A surface built from β-strands and loops poses a chemical problem for a binder: covering nonpolar side chains is favorable, but every charge or backbone group buried along with them needs a partner to replace the water it loses. The surface here belongs to a Cupin 2 conserved barrel domain-containing protein from Nocardiaceae, possibly one domain of it, and the binder is a nanobody. Nothing has been tested at the bench, and all structures and effects on binding are model predictions.

Target sequence: MTAIARHRLAHARSAPSGRSAETVYGGHEHRLRQTLIALTPGRRLADVPIHGEATVYIMCGRVRLTCRDSHDDAVAGDLVTIPAAHPPRVEALVESVLVLTVAKPS

Starting nanobody: EVQLVESGGGLVQTGDSLRLSCAASGSTGEFLSMAWFRQAPGKQRELVARVYLYGRIEYADFAKVRFTISRDTAKQTVYLQMSSLRPEDTAVYYCAVWDIFNDYWGQGTQVTVSS

Predicted structure:
């Protein structure tokens, strides 16, 4: 586990929400944004609409992706596409670190 | 939907100070970044300053000495303290914030610095 990932997890453990996030690349002047997100077990990625295209890379841990009636798990090394129209719920099953990449619409 | 309201702009003289404020409402999540941009007539919009959730700050070179950005997380508000204003600081100043997924922009507040 990289030092950045360990740092983010330490913050997540101490946060009341059990989550910690930091933008590692991007800005309002850029189309691309990358955010490092740490989740303690049972915590979810926020449920908000995505105005753009997104992927989630699992840097470490294991998350559950739930759509209506079904679910799949993703583990370290997996890259998951997040559909804008019907994004899945993303829940950490163990301590997890994700890299969220968002490409903003033109 | 997130709404941003800028205030504090106006007409001032060279050497004056102004404090811009931008209040964000309608969000249920945390903003990872709050920032000020400016656009002078005929120029591209440019970053003035940005403050991240955990306190990291970025300034444009022209702003490093004379401007100070700060945020009040409890009020979801970002401030820009501008000192020693010059005519070249005349621009529309825009508040910008982002959450995990999306960017939001204010409508802008005019700052005019007369000589």
């Amino acid at each position: 586990m990289t030092a950045i990932a360990r740092h983010r997890l330490a913050h997540a453990r101490s946060a009341p929400s059990g989550r910690s996030a930091e933008t590692v690349y991007g800005g309002h002047e850029h189309r691309l944004r990358q955010t490092l997100i740490a989740l303690t077990p049972g915590r979810r990625l926020a449920d908000v609409p995505i105005h753009g295209e997104a992927t989630v890379y699992i840097m470490c841990g294991r998350v559950r992706l739930t759509c209506r009636d079904s679910h799949d798990d993703a583990v370290a090394g997996d890259l998951v596409t997040i559909p804008a129209a019907h994004p899945p719920r993303v829940e950490a099953l163990v301590e997890s670190v994700l890299v969220l990449t968002v490409a903003k619409p033109s | 939907e997130v709404q941003l309201v800028e205030s504090g702009g106006g007409l001032v003289q060279t050497g004056d100070s102004l404090r811009l404020s931008c209040a964000a409402s309608g969000s249920t999540g945390e903003f990872l970044s709050m920032a000020w941009f400016r656009q002078a007539p005929g120029k591209q919009r440019e970053l003035v300053a940005r403050v991240y959730l955990y306190g990291r700050i970025e300034y444009a070179d022209f702003a490093k000495v004379r401007f100070t950005i700060s945020r009040d997380t409890a009020k979801q508000t970002v401030y820009l303290q501008m000192s020693s204003l010059r005519p070249e600081d005349t621009a529309v100043y825009y508040c910008a914030v982002w959450d995990i997924f999306n960017d939001y922009w204010g409508q802008g507040t005019q700052v005019t610095v007369s000589s």

Numbering is sequential along each chain and follows no antibody scheme. Each trial mutates the working design, the best so far, and is compared with it.

## Trial 1: Y54L

Y54L replaces a CDR2 tyrosine whose partners are unknown, because the starting nanobody cannot be placed reliably on the target. Predicted affinity stays about the same. L54 rests against target H11, to no evident benefit, and the mutation is not kept.

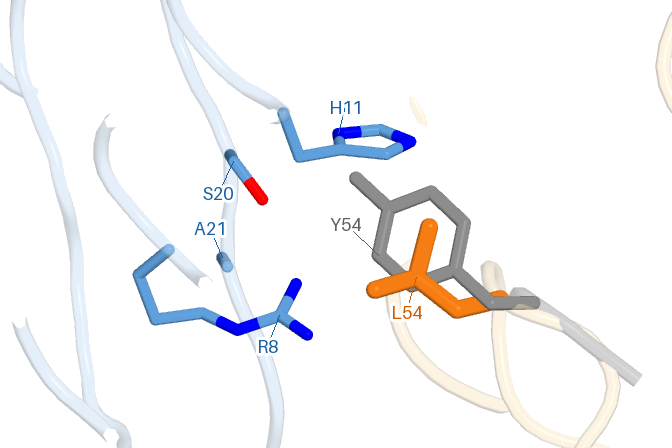
Y54L near target R8, H11, S20 and A21, with the old side chain in gray, the new one in orange and target residues in blue. The close-ups each come from a single predicted structure, whose polar contacts are dashed; the text counts only contacts that most of the models share.

## Trial 2: D103W

D103W exchanges a CDR3 aspartate, which has no assignable contacts, for a large aromatic residue. This is expected to reduce affinity. The binding mode remains uncertain, so contacts offer no explanation.

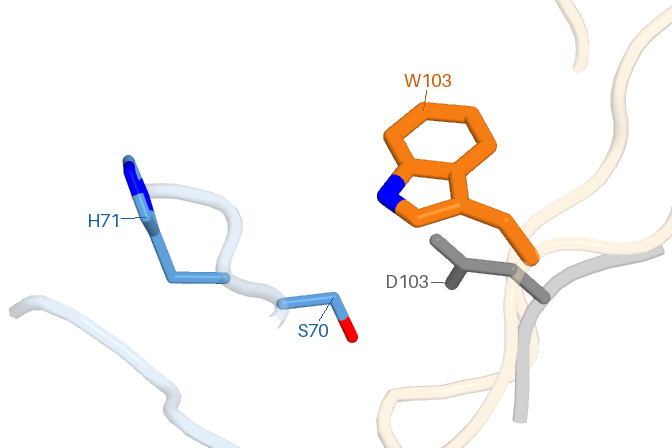
D103W near target S70 and H71, with the old binder laid onto the new pose.

## Trial 3: D103S

D103S gives the same aspartate's place to a small, neutral residue. The model again expects reduced affinity and finds no dependable pose. Since both a large and a small replacement do worse, the lost negative charge may matter.

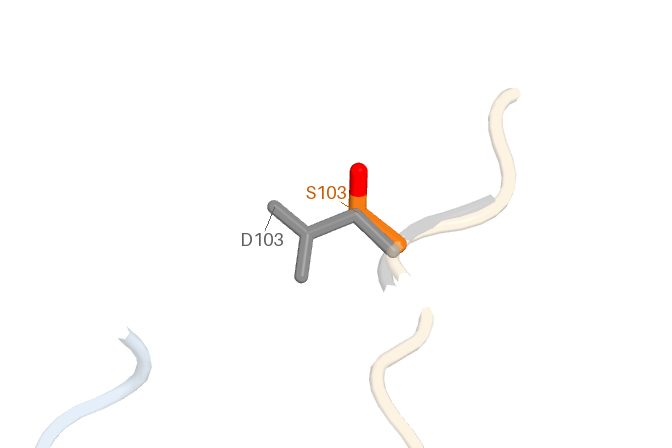
D103S with the old binder laid onto the new pose and no target residue close enough to draw.

## Trial 4: A35L

A35L enlarges an alanine at the end of CDR1 that has no established target contacts. A reduction in affinity is expected. The complex is still too uncertain to show why, and A35 stays.

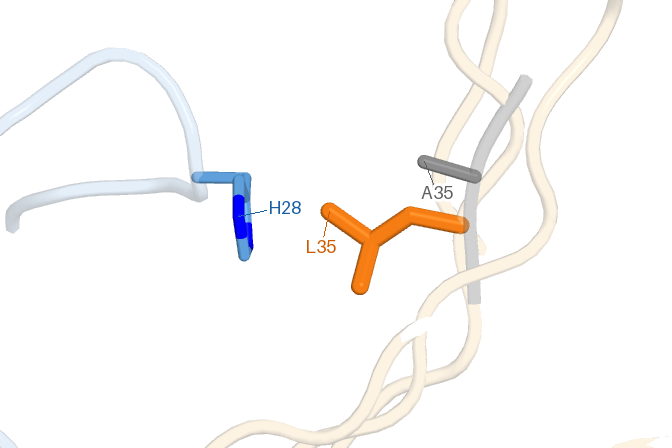
A35L near target H28.

## Trial 5: I57T

I57T makes a CDR2 residue with no known partners smaller and more polar. Affinity is expected to be essentially unchanged. No clear pose emerges, and the starting sequence remains the working design.

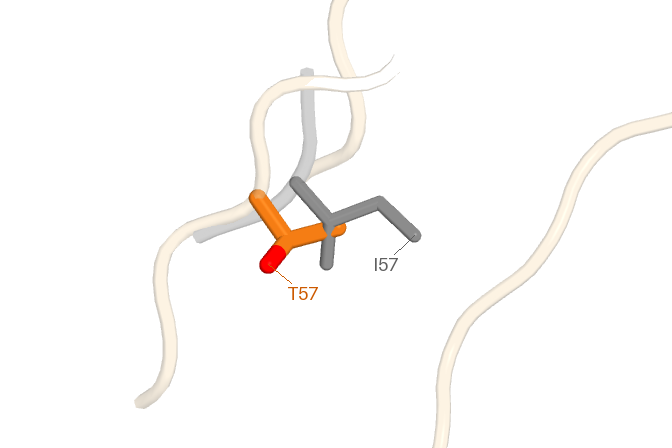
I57T, with no target residue close enough to draw.

## Trial 6: F101W

F101W turns a CDR3 phenylalanine, also without defined contacts, into tryptophan. It is expected to enhance affinity, and it joins the working design.

The nanobody now takes a definite position. W101 sits among target L45, V48, I50, A54, I82 and L100, with a hydrogen bond from its side chain to the backbone of target A46 and another from its backbone to target R33. Tryptophan probably suits this hydrophobic pocket because it offers a broader ring than phenylalanine, plus an NH that can pair with a backbone carbonyl.

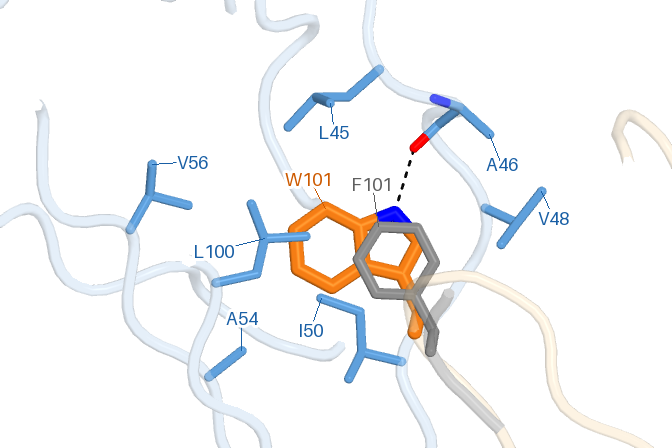
F101W among target L45, A46, V48, I50, A54, V56 and L100.

## Trial 7: Y54F

Y54F removes the hydroxyl from a tyrosine that now lies against target H11 and hydrogen-bonds to the backbone of target A21. The change is expected to reduce affinity.

F54 only grazes target R8, S20 and A21. Elsewhere, binder W98 loses its hydrogen bond to target T23, and binder W101 loses its bond to target R33. The hydroxyl seems to help hold this pose, a role it may not have had in the unsettled design that tolerated leucine.

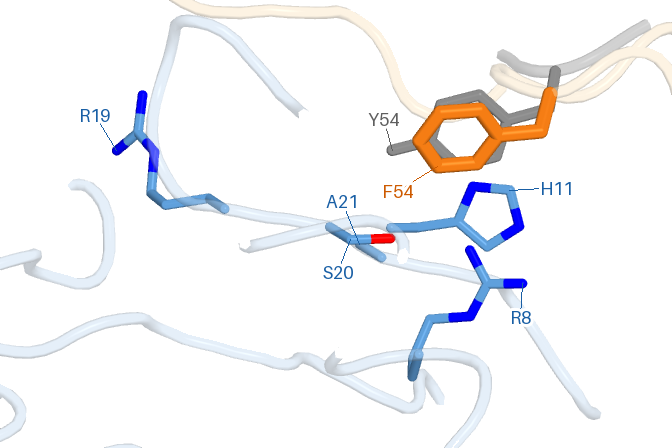
Y54F beside target R8, H11, R19, S20 and A21.

## Trial 8: Y52R

Y52R replaces a CDR2 tyrosine that only brushes target G26. Enhanced affinity is expected, and R52 is carried forward. The arginine hydrogen-bonds to the backbone of target T23, so the gain likely comes from a long, flexible donor reaching a carbonyl that tyrosine left unused.

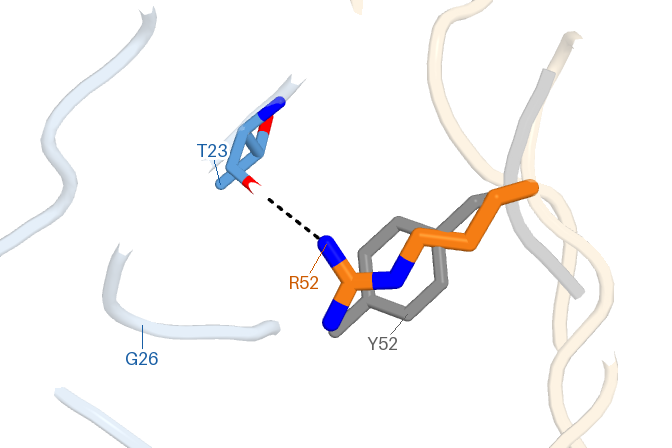
Y52R with target T23 and G26.

## Trial 9: I100P

I100P puts proline in CDR3 where isoleucine nestles against target I37, L45 and L100. The prediction is for reduced affinity, so isoleucine stays.

P100 makes only glancing contact with target R33, T35, I37, L100 and V102. Binder W101 gains packing against target V48, but in this setting that apparently does not repay the hydrophobic contact lost with isoleucine.

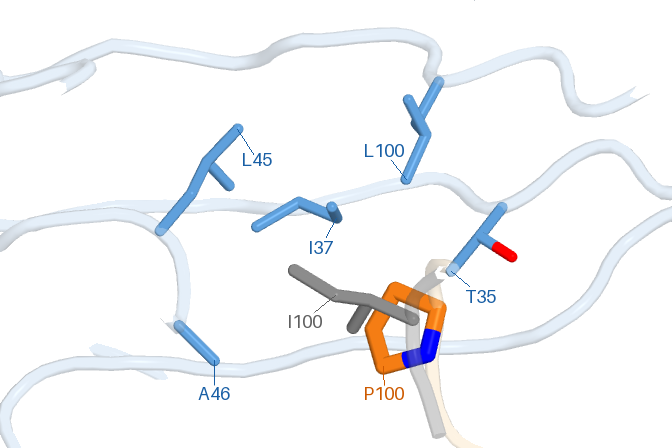
I100P near target T35, I37, L45, A46 and L100.

## Trial 10: N102D

N102D adds a negative charge to CDR3, where the asparagine leans on target H51 and hydrogen-bonds to the backbone of target P49 and H51. It is expected to reduce affinity sharply, and it is set aside.

The variant can no longer be placed with confidence. Asparagine can donate hydrogen bonds to backbone carbonyls, whereas aspartate cannot and tends to repel them, which may be the difficulty in this particular arrangement of the loop.

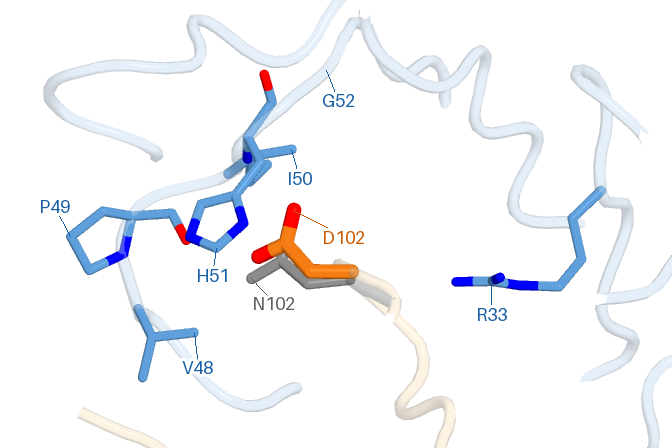
N102D near target R33 and V48 to G52, with the variant laid onto the earlier design's pose.

## Trial 11: D103E

D103E lengthens an aspartate that forms salt bridges with target R33 and K104 and presses against target H28 and K104. A large reduction in affinity is expected.

Once more the pose becomes uncertain. Glutamate keeps the charge, so the position probably also needs the short reach of aspartate to fit between the basic residues. That need for both charge and size would also account for the tryptophan and serine results.

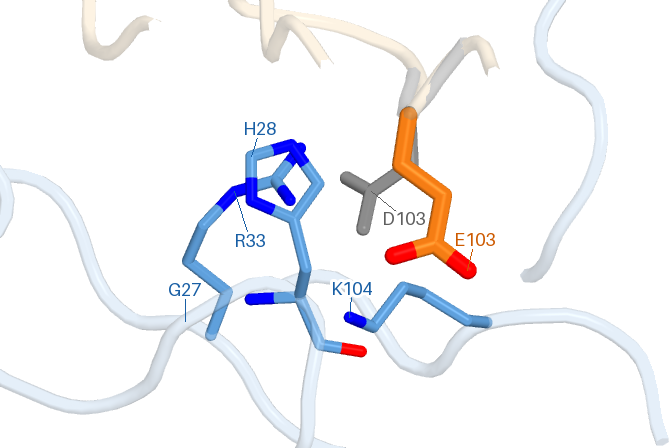
D103E near target G27, H28, R33 and K104, with the variant laid onto the earlier design's pose.

## Trial 12: L32I

L32I moves the branch point of a CDR1 leucine that rests on target A21. The model expects this to reduce affinity.

I32 merely skims target A21, T23 and T35, although binder Y54 picks up contact with target S20. Branching next to the backbone may keep the side chain from reaching the target strand, and leucine is retained.

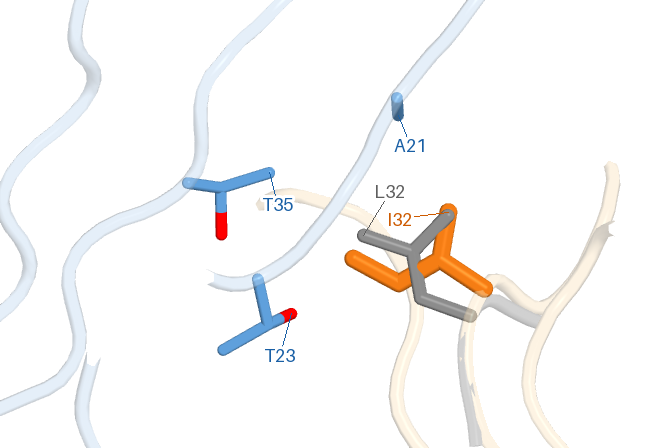
L32I with target A21, T23 and T35.

## Trial 13: Y54F

Y54F is now made in the presence of R52, with the tyrosine still touching target H11 and bonded to the backbone of target A21. As before, it is expected to reduce affinity.

F54 is only loosely in touch with target R8, H11, S20 and A21. No losses appear elsewhere this time, which points more directly to the hydroxyl as the useful feature.

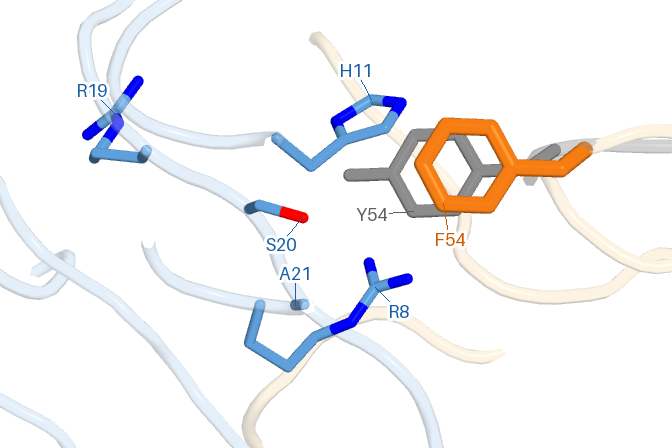
Y54F in the R52 background, beside target R8, H11, R19, S20 and A21.

## Trial 14: W98Q

W98Q replaces a CDR3 tryptophan that hydrogen-bonds to target T23 and covers target T23, G27, H28 and R33. Little change in affinity is expected, and the working design stays as it is.

Q98 keeps only the contact with target R33. The backbone of binder Y104 gains a hydrogen bond to target H28, while binder L32 loses its packing against target A21. Despite its broad footprint, the tryptophan appears dispensable.

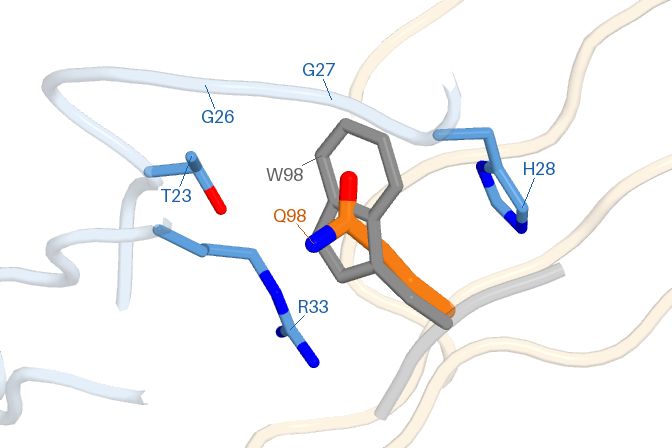
W98Q near target T23, G26, G27, H28 and R33.

## Trial 15: W98D

W98D substitutes a short acid for the same tryptophan, which spans target T23, G27, H28 and R33. This is expected to enhance affinity greatly, and D98 enters the working design.

The aspartate lies against target H28 and R33 and forms a salt bridge with R33. New packing also appears between binder L32 and target T35, binder F37 and target E29, and binder W101 and target V48. Because neutral glutamine brings no gain, removing bulk is probably not enough. A compact negative charge beside the arginine seems to let the interface close more snugly.

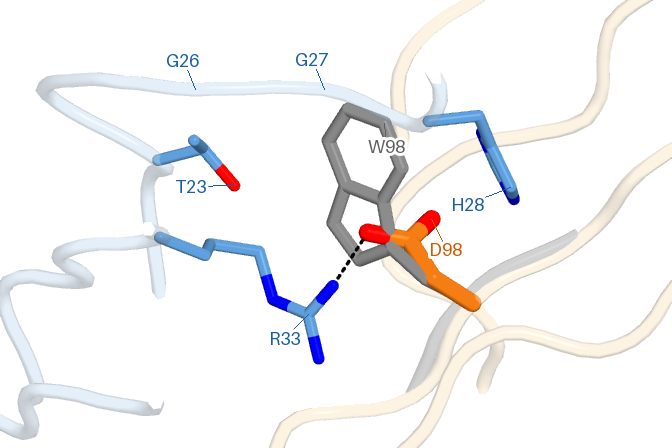
W98D near target T23, G26, G27, H28 and R33.

## Trial 16: R50I, V97A and D103S

R50I, V97A and D103S are made together. In CDR2, R50 forms a salt bridge with target E29. In CDR3, the backbone of V97 hydrogen-bonds to target H28, and D103 touches H28 and pairs with target R33 and K104. The combination is expected to reduce affinity substantially and is not kept.

All three new residues make only faint contact with target H28, as S103 also does with target R33. Binder S33 and D98 gain hydrogen bonds to H28, and binder I100 meets target A46. The lost salt bridges plausibly outweigh these additions, though the blame cannot be divided among the mutations.

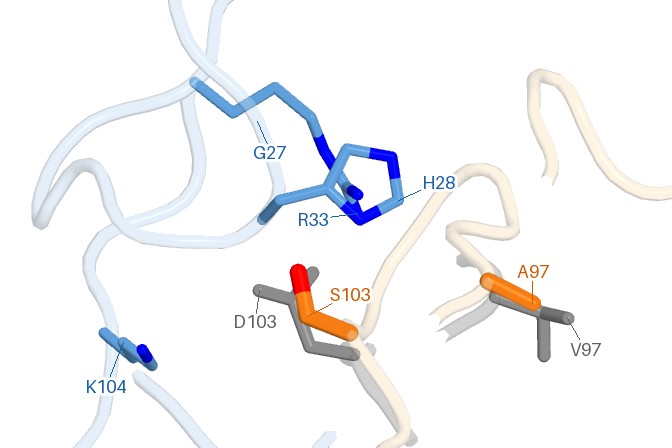
D103S and V97A near target G27, H28, R33 and K104.

## Trial 17: L32Q, I100P and N102D

L32Q, I100P and N102D are made together. Beforehand, L32 rests on target T35, I100 sits against target I37, L45 and L100, and N102 touches target H51 and bonds to the backbone of P49 and H51. The set is expected to enhance affinity, and all three are kept.

Q32 lies along target A21, E22 and T23, hydrogen-bonding to the backbone of A21 and T23. P100 settles on target T35, and D102 touches and hydrogen-bonds to target H51. Binder E30 gains a salt bridge with target R19, which binder W101 now also contacts. Binder Y54 leaves target H11 and A21 for E22, and binder D98 loses its packing against target R33.

I100P and N102D each did worse alone in an earlier working design that lacked D98. The interface seems to have shifted in a way that accommodates them, but no single mutation can be credited.

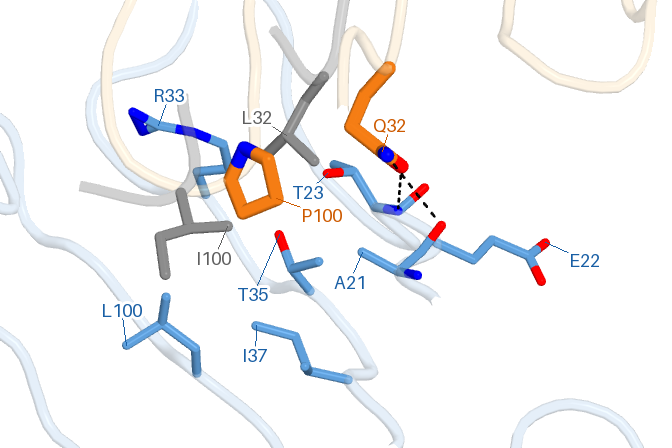
I100P and L32Q with target A21, E22, T23, R33, T35, I37 and L100.

## The resulting design

The best design overall comes from trial 17 and carries L32Q, Y52R, W98D, I100P, F101W and N102D. Its interface is modelled with confidence, and it is expected to have far higher affinity than the starting nanobody.

Final sequence: EVQLVESGGGLVQTGDSLRLSCAASGSTGEFQSMAWFRQAPGKQRELVARVRLYGRIEYADFAKVRFTISRDTAKQTVYLQMSSLRPEDTAVYYCAVDDPWDDYWGQGTQVTVSS

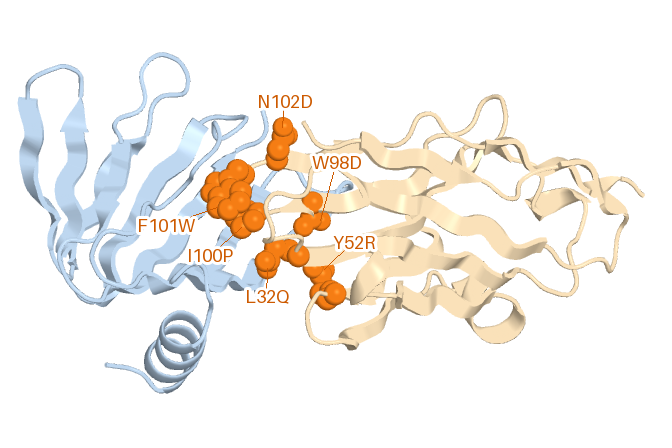
The whole final complex, with the target in pale blue, the binder in pale orange and the side chains that differ from the start as orange spheres.

## What the target wants

The predictions favor a tryptophan anchor at binder position 101, which in the final model sits against target R19, A46, V48 and I50 and hydrogen-bonds to the backbone of L45 and H51. They also favor short acids in CDR3. D103 pairs with target R33 and K104, while D98, whose salt bridge to R33 is absent from the final model, helps enclose target H28 along with binder F37, A96, D103 and W105. Binder R50 and E30 add salt bridges to target E29 and R19.

Side chains that donate hydrogen bonds suit the target's exposed backbone. Binder Q32 reaches target A21 and T23, and binder R52 ends up bonded to target G26. Position 54 favors tyrosine, whose final hydrogen-bond partner is target R8.

The changes predicted to be unfavorable include removing the hydroxyl at binder position 54, lengthening or neutralizing D103, and putting isoleucine at position 32. Proline at 100 and aspartate at 102 are favored only as part of the final combination with Q32 and D98, and should not be assumed to help on their own.